Reshaping a nanobody against a GreA/GreB C-terminal domain

The binder covers a surface made mostly of beta strands, with a short loop, where leucines lie among acidic and basic side chains. This surface belongs to a transcription elongation factor GreA/GreB C-terminal domain-containing protein from candidate division NC10.

Target sequence: MPEKVFTGSKVTLLREDGRSFDFVLVPPVQANINQGKLSIGAPLGKALLGRHKGEEFSFDAPGGPVRMKVLDIQPTSG

Starting nanobody: QVQLVESGGGLVQAGGTLKLSCAASGSDIRPDRMAWYRQAPGKQRELVASIFSSGYPRYADSVKGRFTISKDNAENTLYLRMNSLKPEDTAVYYCKAIIYARGRLHEYWGQGTQVTVSS

The two are predicted to dock like this:
């Protein structure tokens, strides 16, 4: 439903070049990009907090601004 | 299913203009991203321009300032206006759509349309 991204959310993202990514947002101490655990302190993580499904946004990456679209949000409840 | 049909290709002299169209048809067609790719003889297929559902565009450096991507939501048609064409723009141009549905990404490609730019 119209759920916001928060710490613990599993998100599916579409990058402007057509690649997709799955991440679980975690506190910085739990971050592990190889396991898909994205820090809420990282630029992308900060930009994702509070976003809704379908929302497009840009964030600053080392190579310049990158445009993303939130394709899906699922809670990792349990 | 989604079907993509390109049109508008052809032979044009250097410096000329062409406008490519990609008509999307099928059930419940709302692509999350659409794009134009091209493949020149002996080269790998490369991204030319892309556009998100909002209309936000991105361009390859080689075409920036010369090409314009746009879409018409009412007609479900993607466009590529190509100005100041050069012989190196000669390629088959392909339309691509990405749709996220039922928990996965679905990619669709058109058949391609030939653009030939003569010197």
């Amino acid at each position: 439903m119209p759920e916001k991204v928060f710490t613990g959310s599993k998100v599916t993202l579409l990058r402007e070049d057509g690649r997709s990514f799955d991440f679980v947002l975690v506190p910085p101490v739990q971050a592990n990009i190889n396991q898909g655990k994205l820090s809420i302190g990282a630029p992308l993580g900060k930009a994702l907090l509070g976003r809704h499904k379908g929302e497009e946004f840009s964030f600053d990456a080392p190579g310049g601004p990158v445009r993303m679209k939130v394709l899906d949000i699922q809670p990792t409840s349990g | 299913q989604v079907q993509l049909v390109e049109s508008g290709g052809g032979l044009v002299q250097a410096g000329g203009t062409l406008k490519l169209s990609c008509a999307a048809s099928g059930s419940d067609i709302r692509p999350d991203r659409m794009a134009w790719y091209r493949q020149a003889p002996g080269k790998q297929r490369e991204l030319v321009a892309s556009i998100f559902s909002s209309g936000y565009p991105r361009y390859a450096d080689s075409v920036k300032g010369r090409f314009t991507i746009s879409k018409d939501n009412a007609e479900n048609t993607l466009y590529l206006r190509m100005n100041s064409l050069k012989p190196e723009d000669t390629a088959v141009y392909y339309c691509k759509a990405i749709i996220y549905a039922r928990g996965r990404l679905h990619e669709y490609w058109g058949q391609g349309t030939q653009v030939t730019v003569s010197s």

Residues are numbered sequentially along each chain, without an antibody numbering scheme. All structures and changes in binding here come from computation, and none has been measured. Each variant is built on the running best, which at first is the starting nanobody.

1. Does D32W/S54Q outperform the running best in binding the target? No, it is predicted to do far worse. Binder D32 in CDR1 forms a salt bridge with target K69 and rests against target L71, while binder S54 in CDR2 hydrogen-bonds to target E56 through both backbone and side chain. The variant cannot be placed reliably, so the lost charge pair and hydroxyl are only plausible causes.

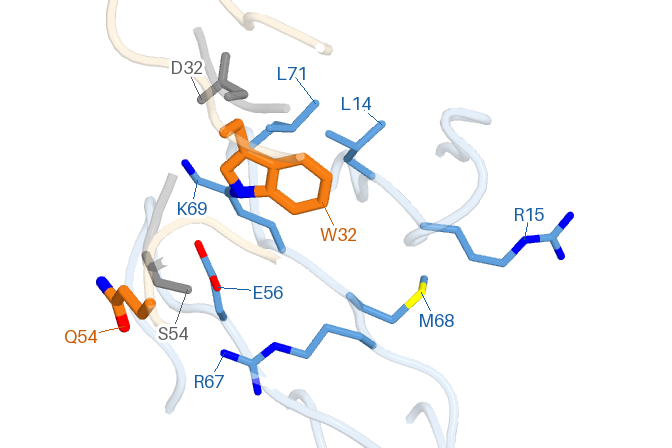
D32W/S54Q beside target E56, K69 and L71, with old side chains gray, new ones orange and target residues blue. Only one of the repeated predictions is pictured each time, with dashes for its possible hydrogen bonds; a bond that most other predictions lack is treated as absent in the text.

2. What happens to affinity when D32F/R58K is introduced? Predicted affinity falls steeply. Phenylalanine cannot reproduce the salt bridge from binder D32 to target K69, whereas lysine keeps the positive charge of binder R58, which lies against target E16. That makes D32F the likelier cause, but no dependable complex emerges to show the new contacts.

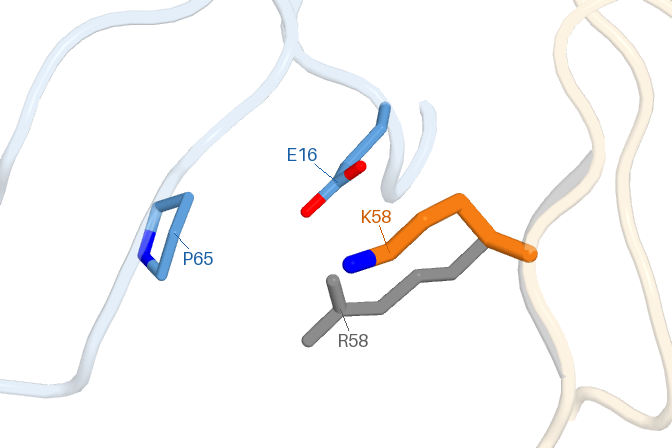
R58K, overlaid on the earlier pose, with target E16 and P65.

3. Relative to the running best, is R58Y/I98F a tighter or a looser binder? Tighter, by prediction, and both replacements are carried forward. Binder Y58 in CDR2 lies against target E16 as the arginine did. In CDR3, binder F98 keeps the isoleucine's contact with target G18 but loses target L14, and binder framework residue L47 now reaches target D17. The aromatic rings may settle the nanobody more snugly, though neither can be credited alone.

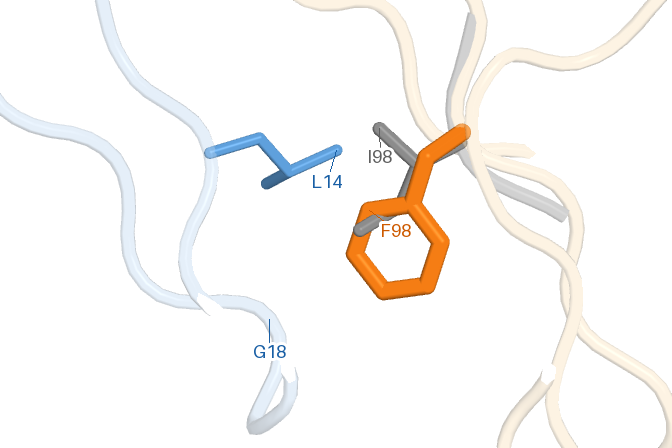
I98F with target L14 and G18.

4. Is D32I/S50I a gain or a loss for binding? Seemingly a large loss, as computed. Isoleucine offers neither the charge that binder D32 pairs with target K69 nor the hydroxyl of binder S50, a CDR2 residue hydrogen-bonded to the backbone of target E16. The variant has no trustworthy placement, and either polar loss could be responsible.

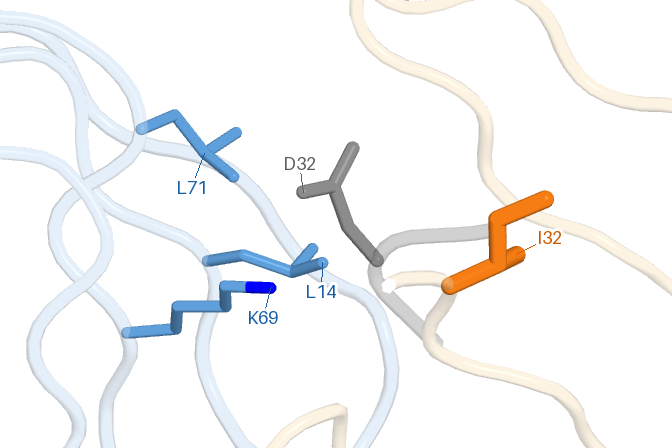
D32I, overlaid on the earlier pose, with target L14, K69 and L71.

5. Is D32Y/Y56V a weaker or stronger partner for the target? Much weaker, the prediction suggests. The binder gives up the aspartate facing target K69, along with the CDR2 ring that lies against target R67, and the new arrangement is uncertain. Repeated failures without binder D32 suggest that its salt bridge matters, although each includes a second replacement.

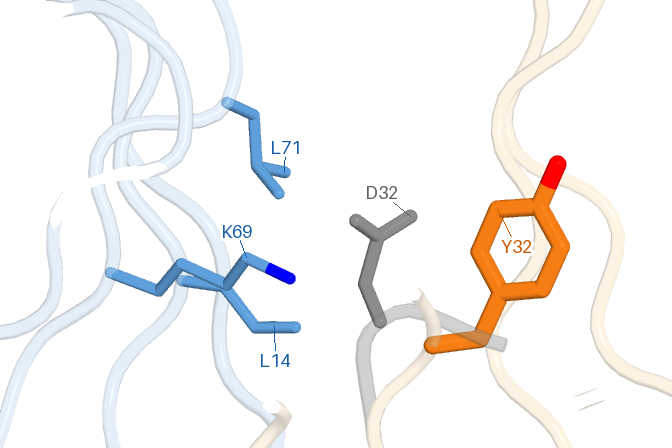
D32Y, overlaid on the earlier pose, with target L14, K69 and L71.

6. Does P31A/R33L outperform the running best? Yes, by a wide predicted margin, and both CDR1 replacements are kept. Binder position 31 has no lasting target contact before or after. Binder R33 touches target L14, D17 and G18 and hydrogen-bonds to the backbone of target E16 and D17, whereas the leucine touches only target L14. A compact nonpolar contact may be worth more than hydrogen bonds that require stripping water from an arginine. Removing the proline could also help by relaxing the loop.

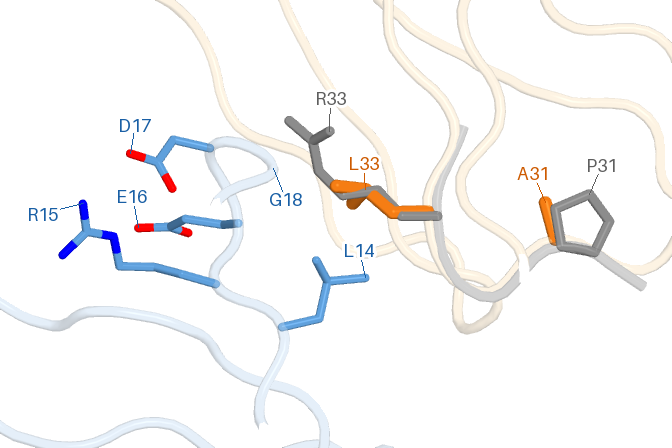
P31A/R33L with the target stretch from L14 to G18.

7. What happens to affinity when F52L/Y100F is introduced? Modelled affinity holds about steady, so the running best stays. Binder F52 in CDR2 spans target L14, E16, E56, R67, M68 and K69, of which leucine reaches only E56 and R67. In CDR3, binder F100 loses the tyrosine's hydrogen bond to target D72 but still rests on target L71 and D72 and adds T12. Binder L33 also gains target E16, so new packing may offset the losses.

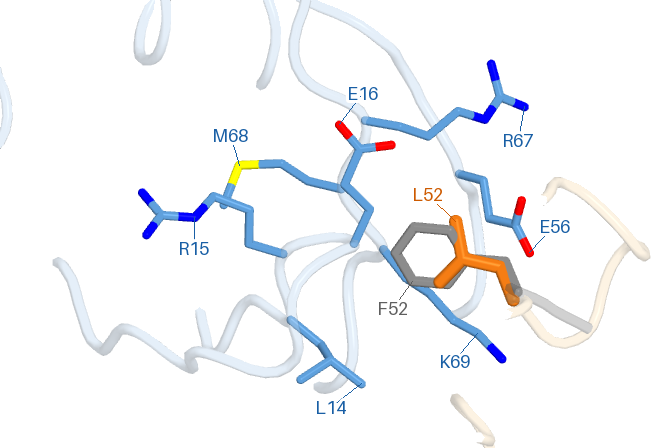
F52L with target L14, E16, E56 and R67 to K69.

8. Is S53D/F98Q a tighter or a looser binder than the running best? Neither; computed affinity is similar, and the variant is set aside. Binder S53 in CDR2 hydrogen-bonds to target E56 and K69, which aspartate only grazes, and binder S54 loses its backbone bond to target E56. Binder F98, which in the running best now touches both target L14 and G18, gives way to a glutamine that leaves L14 but bonds to the G18 backbone. That new bond may compensate.

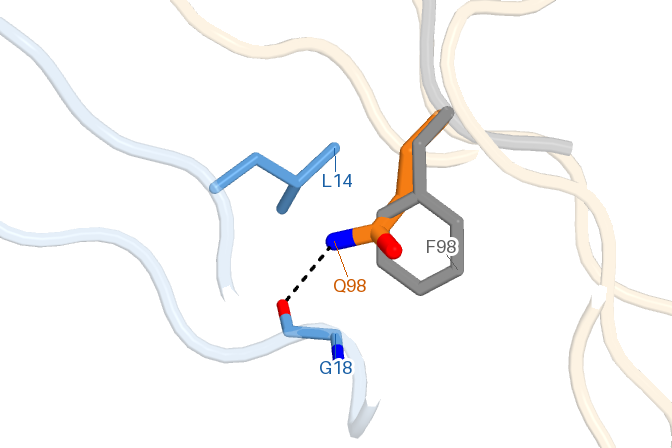
F98Q with target L14 and G18.

9. Is F52I/Y100L a gain or a loss for binding? A heavy predicted loss. The binder loses both the ring nestled between target L14, E56 and R67 and the ring resting on target L71 and D72, and no reliable complex results. Since F52L/Y100F is tolerated, the trouble may be isoleucine's branching near the backbone, the absence of a ring at binder position 100, or both.

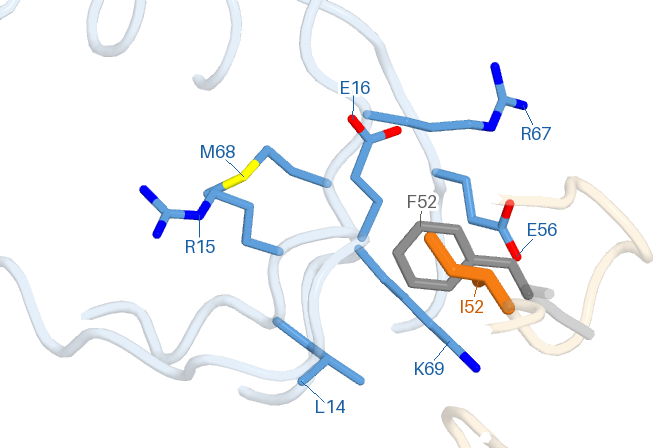
F52I with target L14, E16, E56 and R67 to K69.

10. Is S53G/Y58F a weaker or stronger partner? Apparently neither in the model, and the running best is unchanged. Binder G53 loses the serine's hydrogen bonds to target E56 and K69 and merely brushes E56. Binder F58 lies against target E16 just as tyrosine does. Both hydroxyls seem dispensable, unless opposing effects cancel.

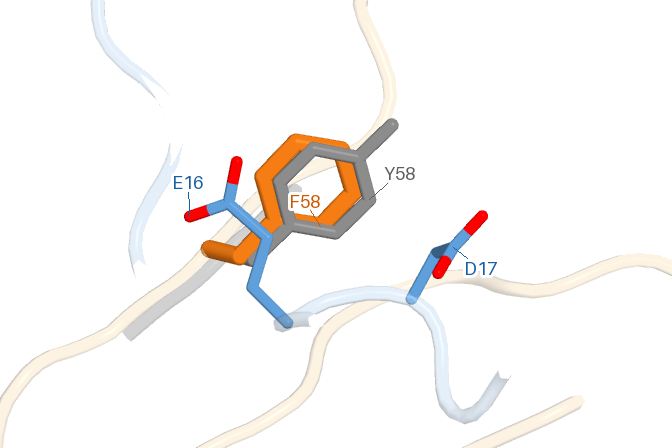
Y58F with target E16 and D17.

11. Does S53R/F98W outperform the running best? No, predicted performance is on par, and neither replacement is kept. Binder R53 scarcely reaches target E56 and K69, the serine's hydrogen-bond partners. Binder W98 retains target L14 and G18 and adds a bond to the G18 backbone, while binder L105 gains target L71. These CDR3 gains may balance the CDR2 loss, or both may be small.

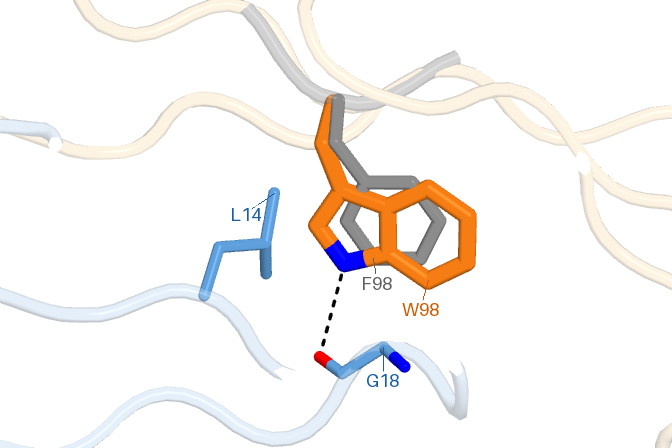
F98W with target L14 and G18.

12. What happens to affinity when Y58W/F98I is introduced? It is predicted to fall. Binder W58 still meets target E16 and binder I98 still meets target L14 and G18, so their contacts do little to explain the decline. Binder L33, however, loses target L14, which may reflect a shift in how the nanobody sits.

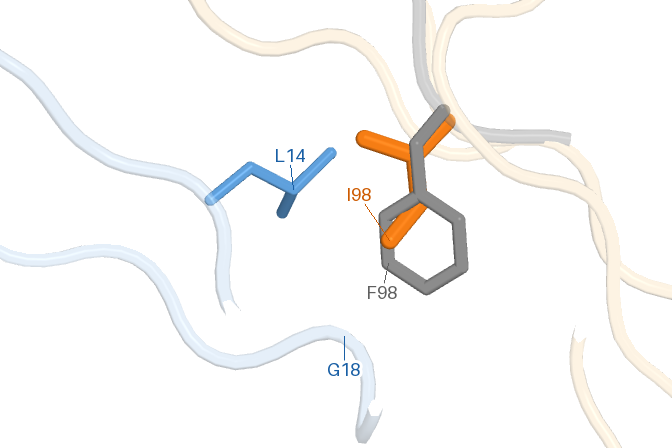
F98I with target L14 and G18.

13. Relative to the running best, is S54Y/F98K tighter or looser? Far looser, as modelled. Binder Y54 keeps the backbone bond to target E56 but trades the serine's side-chain bond for packing. Binder K98 leaves target L14 and bonds to the backbone of target G18, much like the tolerated glutamine. Added contacts from binder L33, F52 and L105 do not rescue the variant. Losing the small serine or placing a charge near target L14 could each be costly.

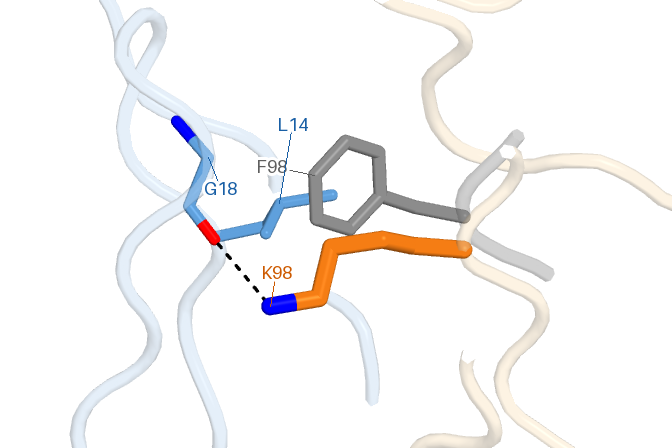
F98K with target L14 and G18.

14. Is R102G/E107H a gain or a loss for binding? Seemingly a wash in the prediction, and it is not carried forward. Neither of these binder CDR3 positions holds a lasting contact with the target before or after, which probably explains why changing their charges matters so little.

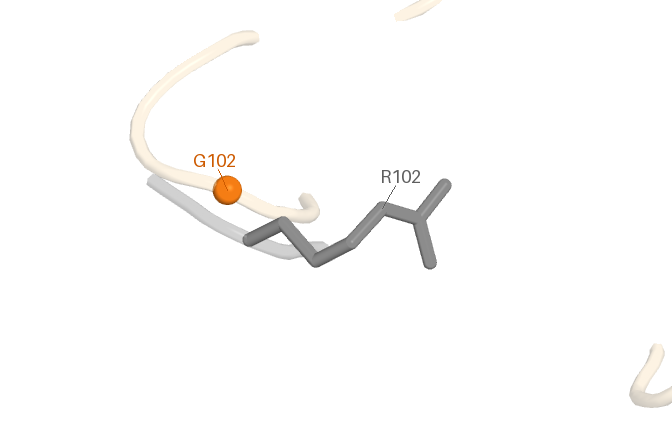
R102G, with no target residue near enough to be drawn.

15. Is F52Y/Y100N a weaker or stronger partner? Weaker, it appears from the model. Binder Y52 adds hydrogen bonds to the backbone of target L14, E16 and R67 but no longer packs against target L14 or M68. Binder N100 bonds to the backbone of target L71 and gives up target D72. Elsewhere, binder L105 gains target L14, and binder S54 loses its backbone bond to target E56. The new polar bonds may not repay the lost packing and the cost of shedding water.

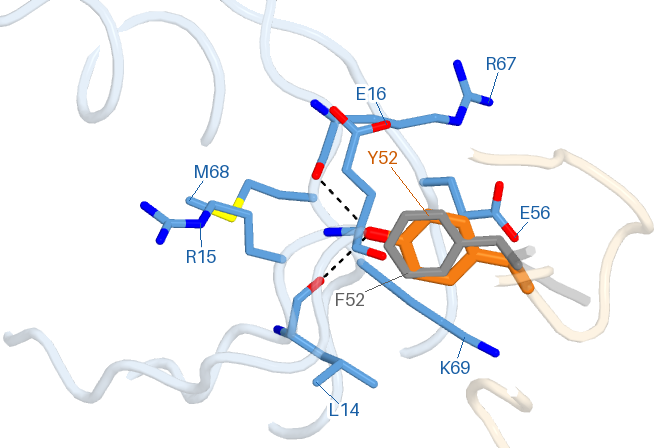
F52Y with target L14, E16, E56 and R67 to K69.

16. Does L33Y/S50H outperform the running best? No, it is predicted to fall far short. Binder L33 touches target L14, and binder S50 bonds to the backbone of target E16. Larger rings at these positions could crowd that stretch of the target, but the variant's placement is too uncertain to confirm this.

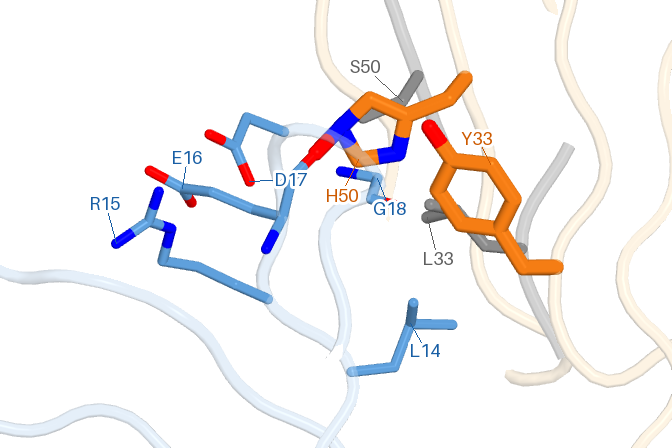
L33Y/S50H with the target stretch from L14 to G18.

17. What happens to affinity when S50G/F52W is introduced? Computed affinity drops sharply. Binder G50 loses the serine's bond to the backbone of target E16, and binder L47 parts from target D17. Binder W52 keeps all the phenylalanine's partners and adds target R15, while binder L33 gains target E16. The missing serine bond would fit the isoleucine and histidine variants too, though tryptophan's bulk may contribute.

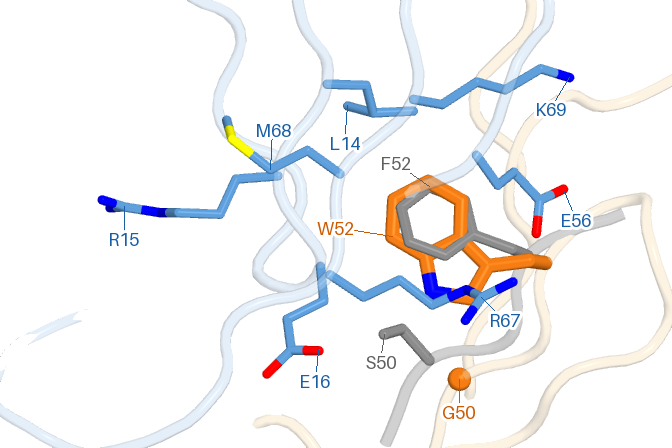
S50G/F52W with target L14 to E16, E56 and R67 to K69.

The best design overall is the one from variant 6, which carries P31A/R33L/R58Y/I98F and is predicted to bind far better than the starting nanobody.

Final sequence: QVQLVESGGGLVQAGGTLKLSCAASGSDIRADLMAWYRQAPGKQRELVASIFSSGYPYYADSVKGRFTISKDNAENTLYLRMNSLKPEDTAVYYCKAFIYARGRLHEYWGQGTQVTVSS

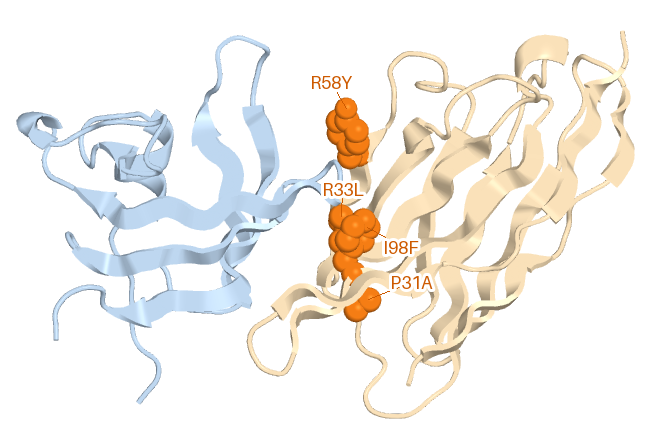
The whole final complex, with the target pale blue, the binder pale orange and side chains that differ from the start as orange spheres.

The predictions favor a binder that combines small polar anchors with nonpolar packing. The apparent anchors are binder D32, an acid paired with target K69; binder S50, a small hydroxyl at the backbone of target E16; and binder S54, bonded to target E56. Every variant replacing one of them fares far worse, although replacements always come in pairs, so each position's role is an inference.

For packing, the predictions favor leucine at binder position 33 against target L14, accompanied by alanine at 31, and rings at binder positions 52, 56, 58, 98 and 100. Binder F52 fills the middle of the site, while the others meet, in order, target R67, E16, L14 with G18, and L71 with D72. Binder position 53 accepts varied side chains, and in the pairs tried there is also room for leucine at 52, phenylalanine at 58 or 100, and glutamine or tryptophan at 98. The predictions argue against replacing the anchors, crowding binder positions 33 and 50, pairing Y58W with F98I, or removing the ring at 100 while altering 52. Extra contacts or hydrogen bonds alone do not ensure better predicted binding.